The starting design is a 91-residue helical minibinder that sits against a GreA/GreB family elongation factor from Bdellovibrionota, using its second helix, its third helix and the loop between them. All structures and binding effects here are inferred by computation, not observed.

Target: MPNASALDKKKVIQHLISFLEEELRDLPKNDANLVQKQELESLLVMYRFLPARDHEPTDPIVPTSLVTLQIGSATTFAFIVPRGGGFITAVDGNPLQVLTPNSPLGEALLGRKTSDRVLVEIRGQKREYVIIASS

Starting binder: QQQQRQEEEQAREIQQRILQSIRRFMAKLKKMAGENEPLQQEVERAEQRMTQMADLLDAQPGEDPPPSPRRFMRLLKRMMRRLARRIRRAR

The predicted pose of the binder on its target:
């Protein structure tokens, strides 16, 4: 019963695969888009082979972790991937951002655990996130 | 120094245009939904979701590659078209 607040990692990965398939389908087929096409195809391969297995709640955050974050009164979700971040979407009505370890928030989350507080400076403002859950 | 301020101003302007586009489109859908309360609530939830997503775009600097406003707008347009179809079928 408490799983109603948790976002399903398998559903997240499938959603992102579908999102990238639509991006690839909609990409005009010409030489100017060849590099972008190859990048999308490479990302699709990565997502299709990502482990969908949930980590334990006490495990440190690593690539493939699905993280529930609280900032102020808001809850948001982050999915950590080895590469190809910068996606923003919604799964089951829950906004989700895809991060790599190279972004300020992604870097700050790596190695952290549930209940940790993470302070990140974005555009000159400090933001404090609390890690509510990870899987 | 000047470059960083220009990039921040440009990003903020893009986010504001996206938010404005969301508000305008949702206002049209609210008119289309009329007095159908379930449809009104569906439009409100969609607007909240899309606004939250636009706020995430502003909060995600430093990704490499950085978030693409074009890709984000394509996603939003897809979501908006899907919602519009649902409203038309249900009203």

Binder helix 2 lays M53, L56 and L57 over the target strand that carries I88, and F72 reaches the same residue from helix 3. In the binder's loop, E63 lies against target G86 and L99 and hydrogen bonds to T100 and S103, including the T100 backbone. Helix 3 also presents R71, R74, R78 and R82 to an acidic target patch made of E22, E23 and D26.

Every mutation below is in the binder. Each variant is built on and compared with the parent sequence, meaning the best design up to that point.

L75N leaves computed binding about unchanged, and the parent sequence stays. Leucine contacts target F19 and T89, while asparagine keeps only F19. The T89 contact therefore seems to contribute little at this position.

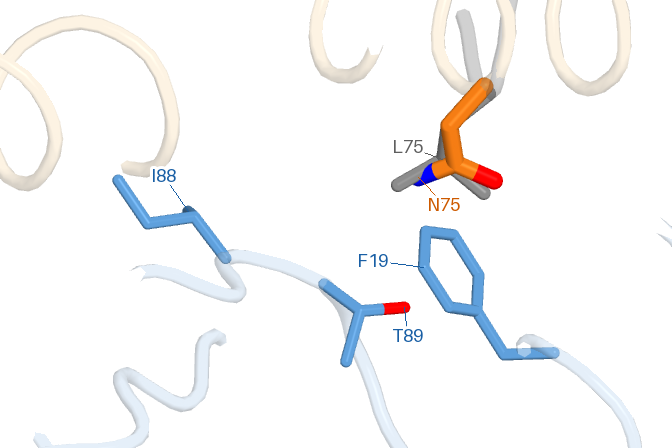
L75N beside target F19, I88 and T89, with the old side chain in gray, the new one in orange and target residues in blue. These views use one predicted model apiece and draw its polar contacts as dashes; some don't hold up in repeat predictions, and the text doesn't count them.

The combination E63H, F72A and R74Y is computed to be strongly unfavorable. The variant cannot be placed reliably, so its new contacts are unknown. It removes the loop carboxylate, the ring against target I88 and a charge paired with target E23, and any of these losses could matter.

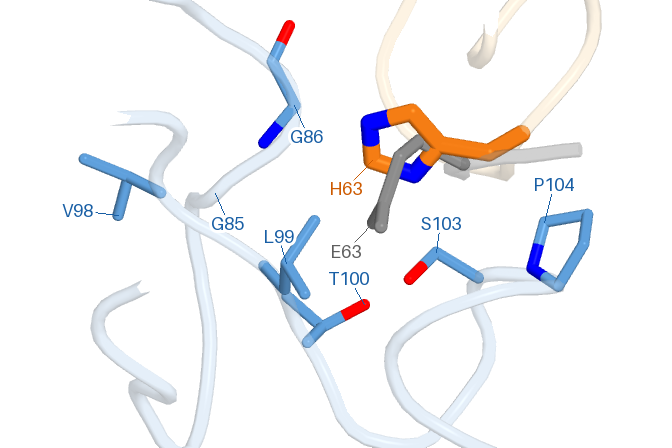
E63H with target G86, L99, T100 and S103.

With Q52S, E63K and R78K, computed binding goes down. The binder adopts a different pose: position 52 moves from target P95 to I71, and K78 holds none of arginine's salt bridges. K63 leaves the T100/S103 site to touch target N102 and pair with E107, which apparently does not make up for what is lost.

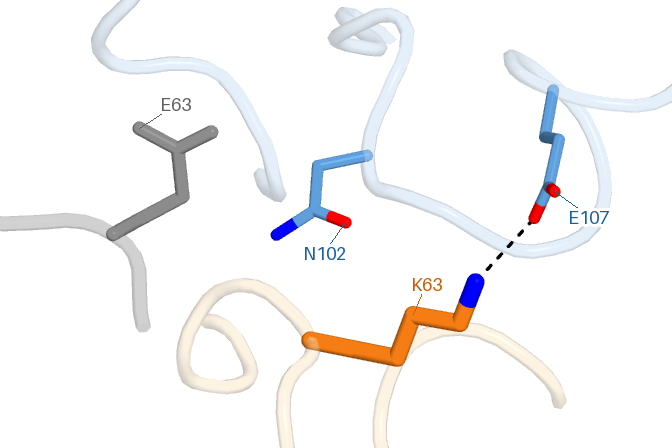
E63K near target N102 and E107, with the old binder laid onto the new pose.

E63R, P65L and R71E together score far below the parent sequence, and no dependable pose emerges. Binder P65 only grazes target G85, so the charge reversals are the more obvious suspects. Arginine cannot accept hydrogen bonds as E63 does, and glutamate at 71 would face the target's own negative E23.

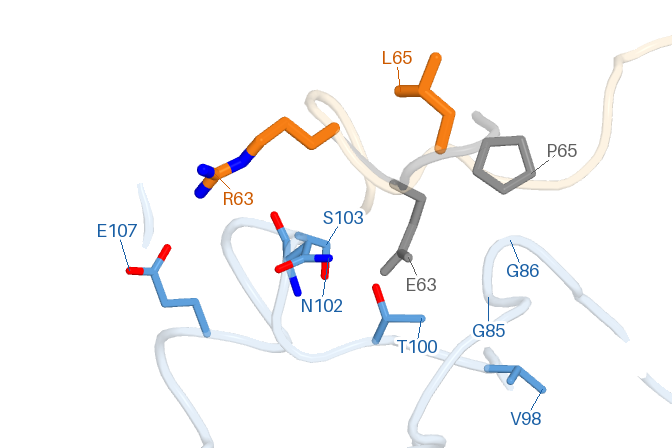
E63R and P65L on the earlier pose, near target G85, T100 and S103.

M53Y alone is predicted to impair binding severely. Methionine fits against target I88 and T89 from helix 2, whereas the tyrosine variant has no trustworthy placement. A rigid ring with a polar tip is probably a poor fit for a space that a flexible side chain fills.

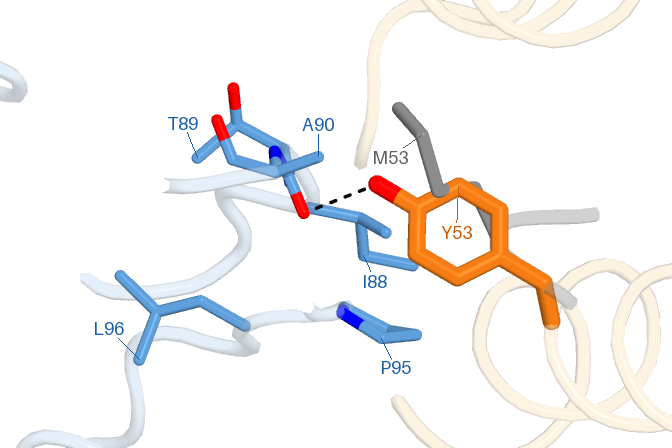
M53Y with target I88, T89, A90 and P95.

Pairing E63I with R78M is computed to be unfavorable, and the pose becomes uncertain. Both mutations exchange a charge for a hydrophobic group. Isoleucine's side chain cannot hydrogen bond to target T100 or S103, and methionine cannot form salt bridges with target E22 or D26.

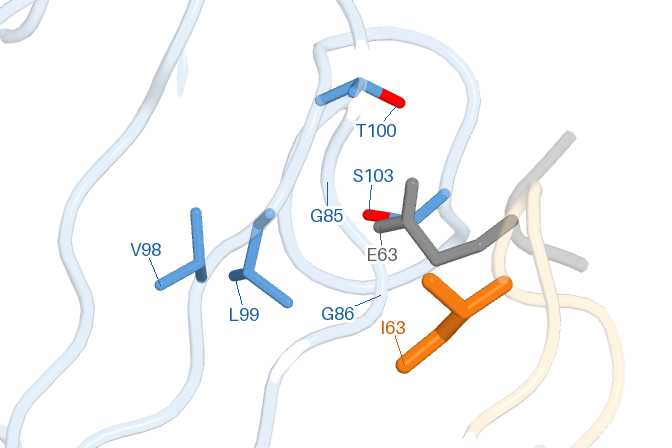
E63I with target G86, L99, T100 and S103.

Computed binding goes down sharply with E63D, P67L and R78Q, again without a reliable pose. Aspartate keeps the charge but may be too short to reach glutamate's partners. The variant also loses the proline against target G86 and the charge facing E22 and D26, so the cause is unresolved.

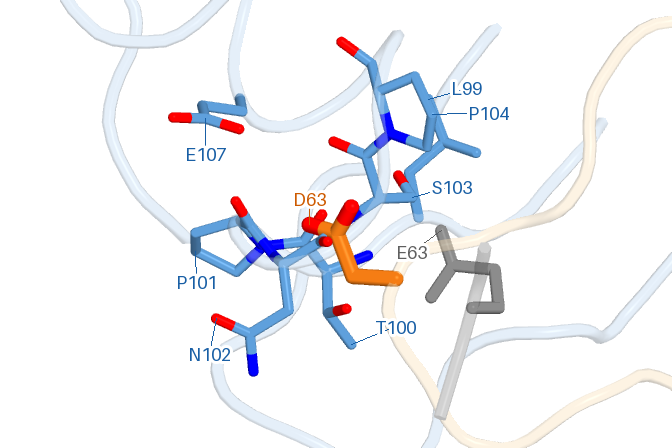
E63D on the earlier pose, near target L99, T100 and S103.

E63D with R71H also scores far below the parent sequence. There is no firm structure to inspect, but histidine is shorter than arginine and mostly neutral, so it would probably lose the salt bridge to target E23. The shortened loop acid remains a suspect too.

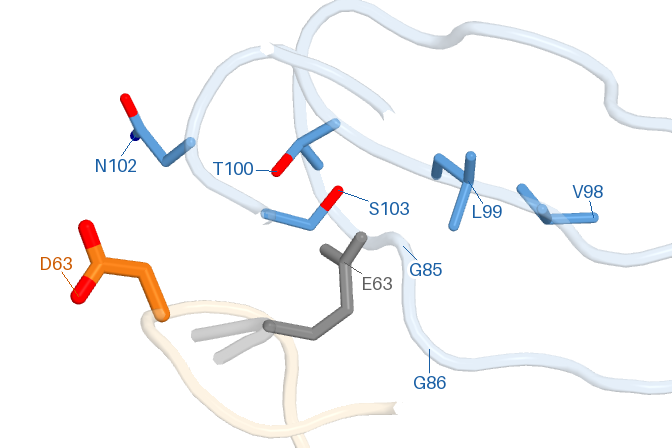
E63D with target G86, T100, N102 and S103.

F72L is predicted to improve binding and joins the parent sequence. Leucine contacts target I88 just as phenylalanine does, and elsewhere binder D58 gains a salt bridge with target R127. The smaller side chain may let the binder settle a little differently while keeping its hydrophobic contact.

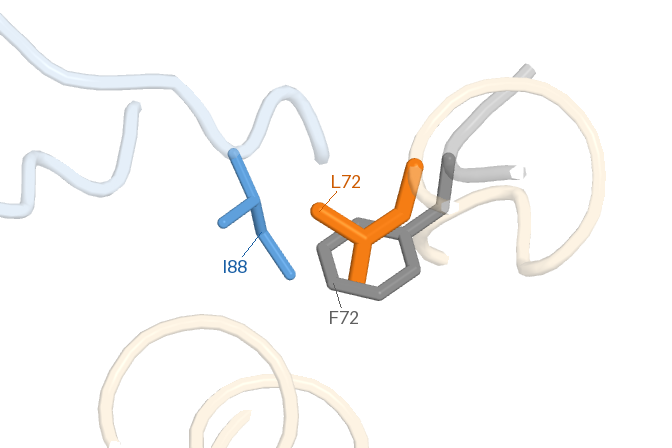
F72L beside target I88.

With D58R and A59M, at the end of helix 2, computed binding goes up, and both mutations are carried forward. Alanine only brushes target I122, R127 and Y129, while methionine lies against R127. Binder helix 1 also gains contacts with target R123, through Q4 and a salt bridge from E8.

These gains apparently outweigh some visible costs. Position 58 keeps its backbone hydrogen bond to R123, but gives up salt bridges with R123 and R127 and puts a positive charge near the latter. Binder Q60 loses target Q97, and binder R78 loses E23. Neither mutation can be credited separately.

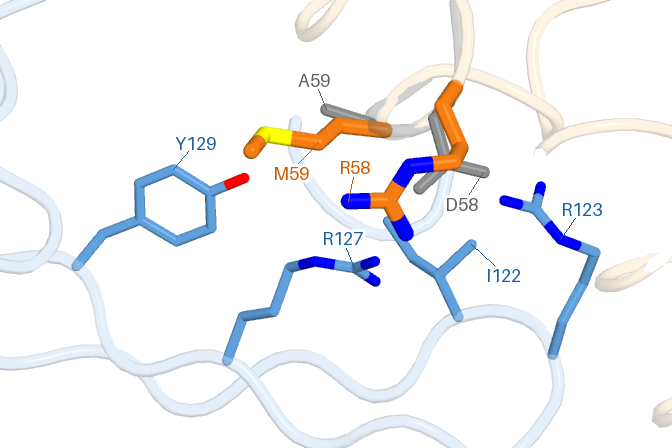
D58R and A59M with target I122, R123, R127 and Y129.

The set A46L, G62P and S68M is computed to be highly unfavorable. Position 46 has no lasting target contact before or after. In the loop, position 62 shifts from skimming target S103 and P104 to skimming R123, and M68 presses against G86 and F87. Binder E63 loses contact with target G85 and L99, suggesting that added bulk or stiffness distorts the loop.

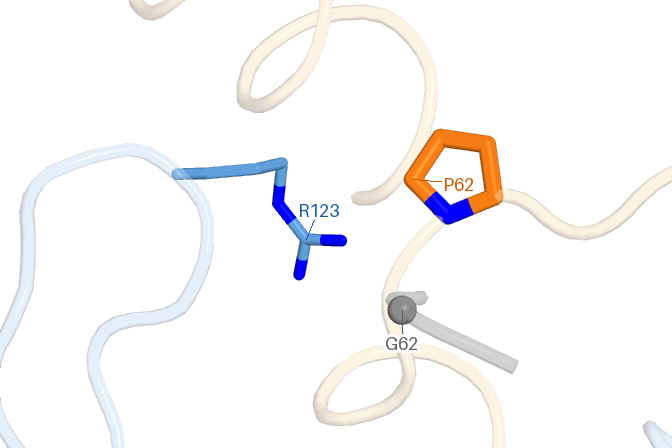
G62P near target R123, with the old binder laid onto the new pose.

R17E, Q52M and R71M together score below the parent sequence. Position 17, in helix 1, does not engage the target in either form, and M52 keeps glutamine's contact with target P95. M71 stays against target F19, E23 and F87 without arginine's salt bridge, although binder R78 now pairs with E23. Binder L75 gains F19 and binder L56 loses Q97. These mixed changes do not clearly explain the decline.

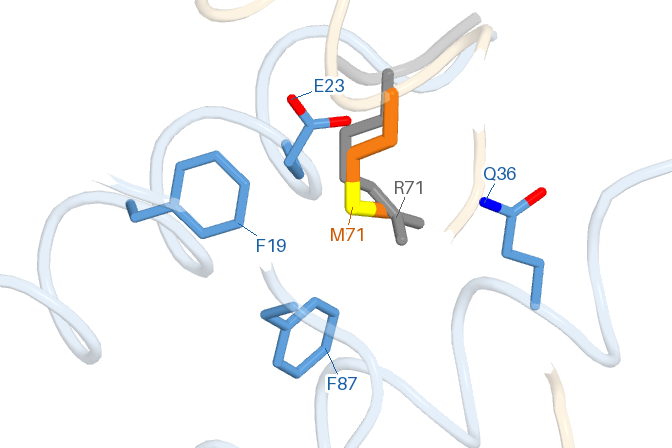
R71M with target F19, E23, Q36 and F87.

Combining E8N, M53I and E63R is predicted to impair binding greatly, leaving no credible pose. The variant removes the charge paired with target R123, puts a branched side chain where methionine meets target I88, T89, A90 and P95, and reverses the loop acid's charge. Any or all could be responsible.

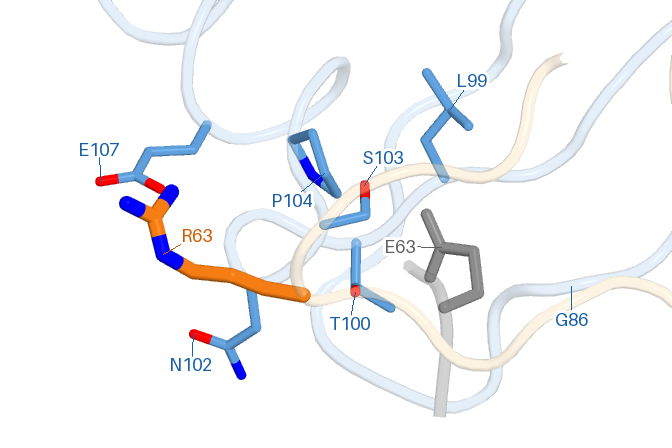
E63R on the earlier pose, near target L99, T100, S103 and E107.

For A11F, R58Y and E63V, computed binding goes down steeply. Both new rings rest against target R123, and position 58 keeps its backbone hydrogen bond there, though binder Q4 loses that contact. V63 has no stable partner, so the loss of glutamate's hydrogen bonds is a plausible cause.

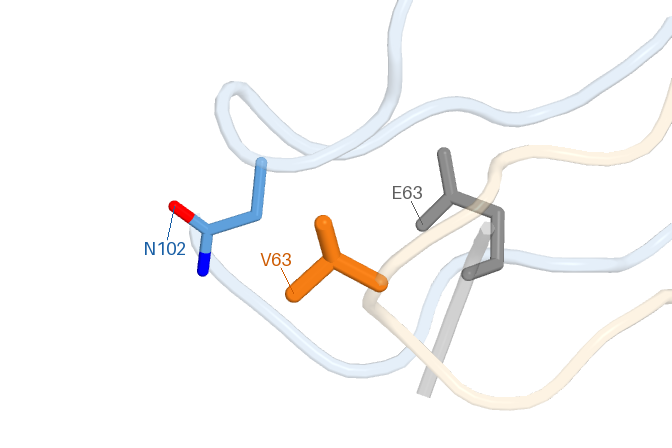
E63V near target N102, with the old binder laid onto the new pose.

S68M by itself scores far below the parent sequence. Methionine makes fuller contact with target G86 than serine does, but neighboring binder P67 loses G86 and I88, and binder R49 loses its hydrogen bond to the G93 backbone. The larger side chain seems to unseat the loop, which could also account for the earlier variant containing it.

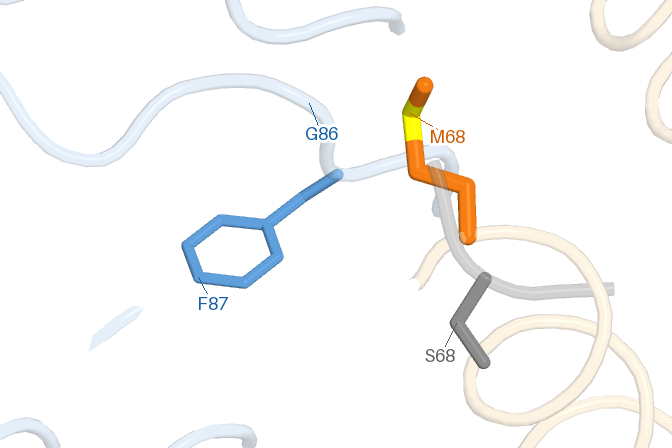
S68M beside target G86 and F87.

E63L alone is computed to be very unfavorable. Leucine touches target N102 and S103 but makes none of glutamate's hydrogen bonds to T100 and S103. This isolates position 63 and supports the inference that losing those bonds contributes to the earlier declines whenever E63 is replaced.

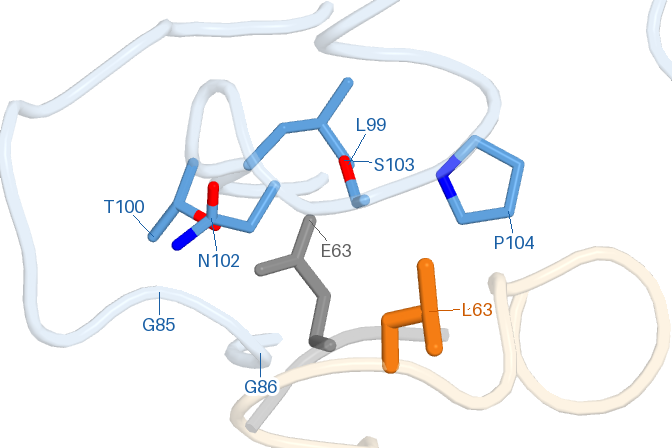
E63L with target L99, T100, N102 and S103.

R49T, Q52M and R71M together are computed to be favorable, and all three enter the parent sequence. T49 keeps arginine's hydrogen bond to the target G93 backbone and adds contact with P95, while M52 reaches A74 as well as P95. M71 again lies against target F19, E23 and F87, with binder R78 picking up the E23 salt bridge.

The same methionines score below the same parent sequence when accompanied by R17E. The difference could reflect a benefit from R49T, a penalty from R17E, or both.

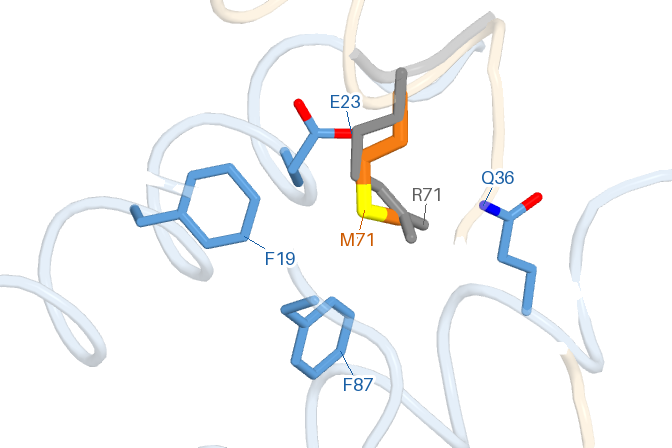
R71M among target F19, E23, Q36 and F87.

L19E with P67E is predicted to impair binding. Position 19 has no persistent target contact either way, so any effect there is probably indirect. E67 trades proline's contacts with target G86 and I88 for a hydrogen bond to Q36 and a place near the like-charged E23. Binder P61 also loses target L99 and L105, which suggests a wider loop shift.

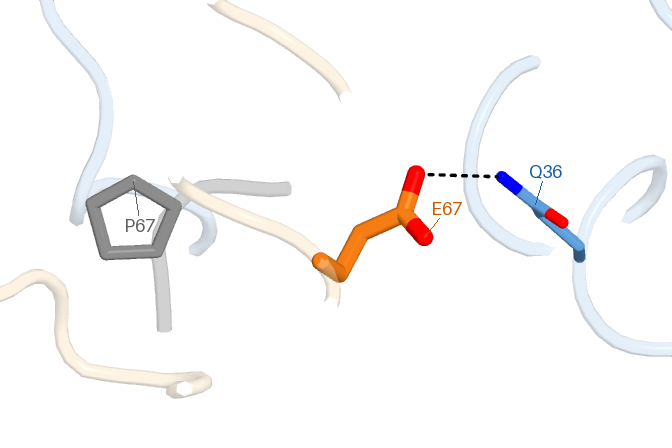
P67E near target Q36, with the old binder laid onto the new pose.

M59F scores below the parent sequence. Phenylalanine still lies against target R127, but the backbone hydrogen bond that M59 makes to that residue is gone, and binder L56 loses target T76. The rigid ring may nudge the end of helix 2 out of position.

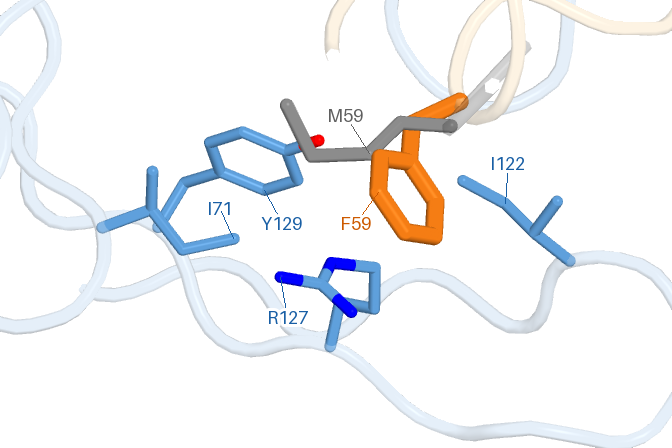
M59F with target I71, I122, R127 and Y129.

The best design overall carries R49T, Q52M, D58R, A59M, R71M and F72L. It scores far above the start in computed binding, and its interface is predicted with confidence.

Final binder: QQQQRQEEEQAREIQQRILQSIRRFMAKLKKMAGENEPLQQEVERAEQTMTMMADLLRMQPGEDPPPSPRMLMRLLKRMMRRLARRIRRAR

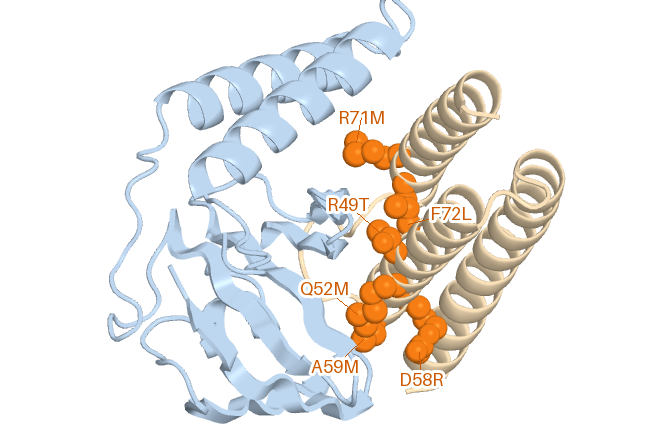
The whole final complex, with the target in pale blue, the binder in pale orange and side chains that differ from the start as orange spheres.

For this target, the predictions favor a glutamate at binder position 63, hydrogen bonded to target T100 and S103. Every variant replacing it fares worse, even those with aspartate, although only leucine is tested alone. The surrounding loop appears best left with its prolines at 61 and 67, glycine at 62 and a small residue at 68.

Over the target surface around I88 and P95, they favor nonaromatic hydrophobic side chains: binder M53, L56, L57 and L72, with T49 and M52 alongside. Near target R127, methionine is preferred to phenylalanine at binder position 59. The target's acidic E22, E23 and D26 are met by binder R74, R78 and R82, while position 71 can be methionine against F19 and F87, and position 75 tolerates asparagine.

The predictions argue against tyrosine at 53, extra bulk at 68 and, less conclusively, acids near target E23 or the loss of R78. A new contact appears to be worth little if it displaces the binder's loop.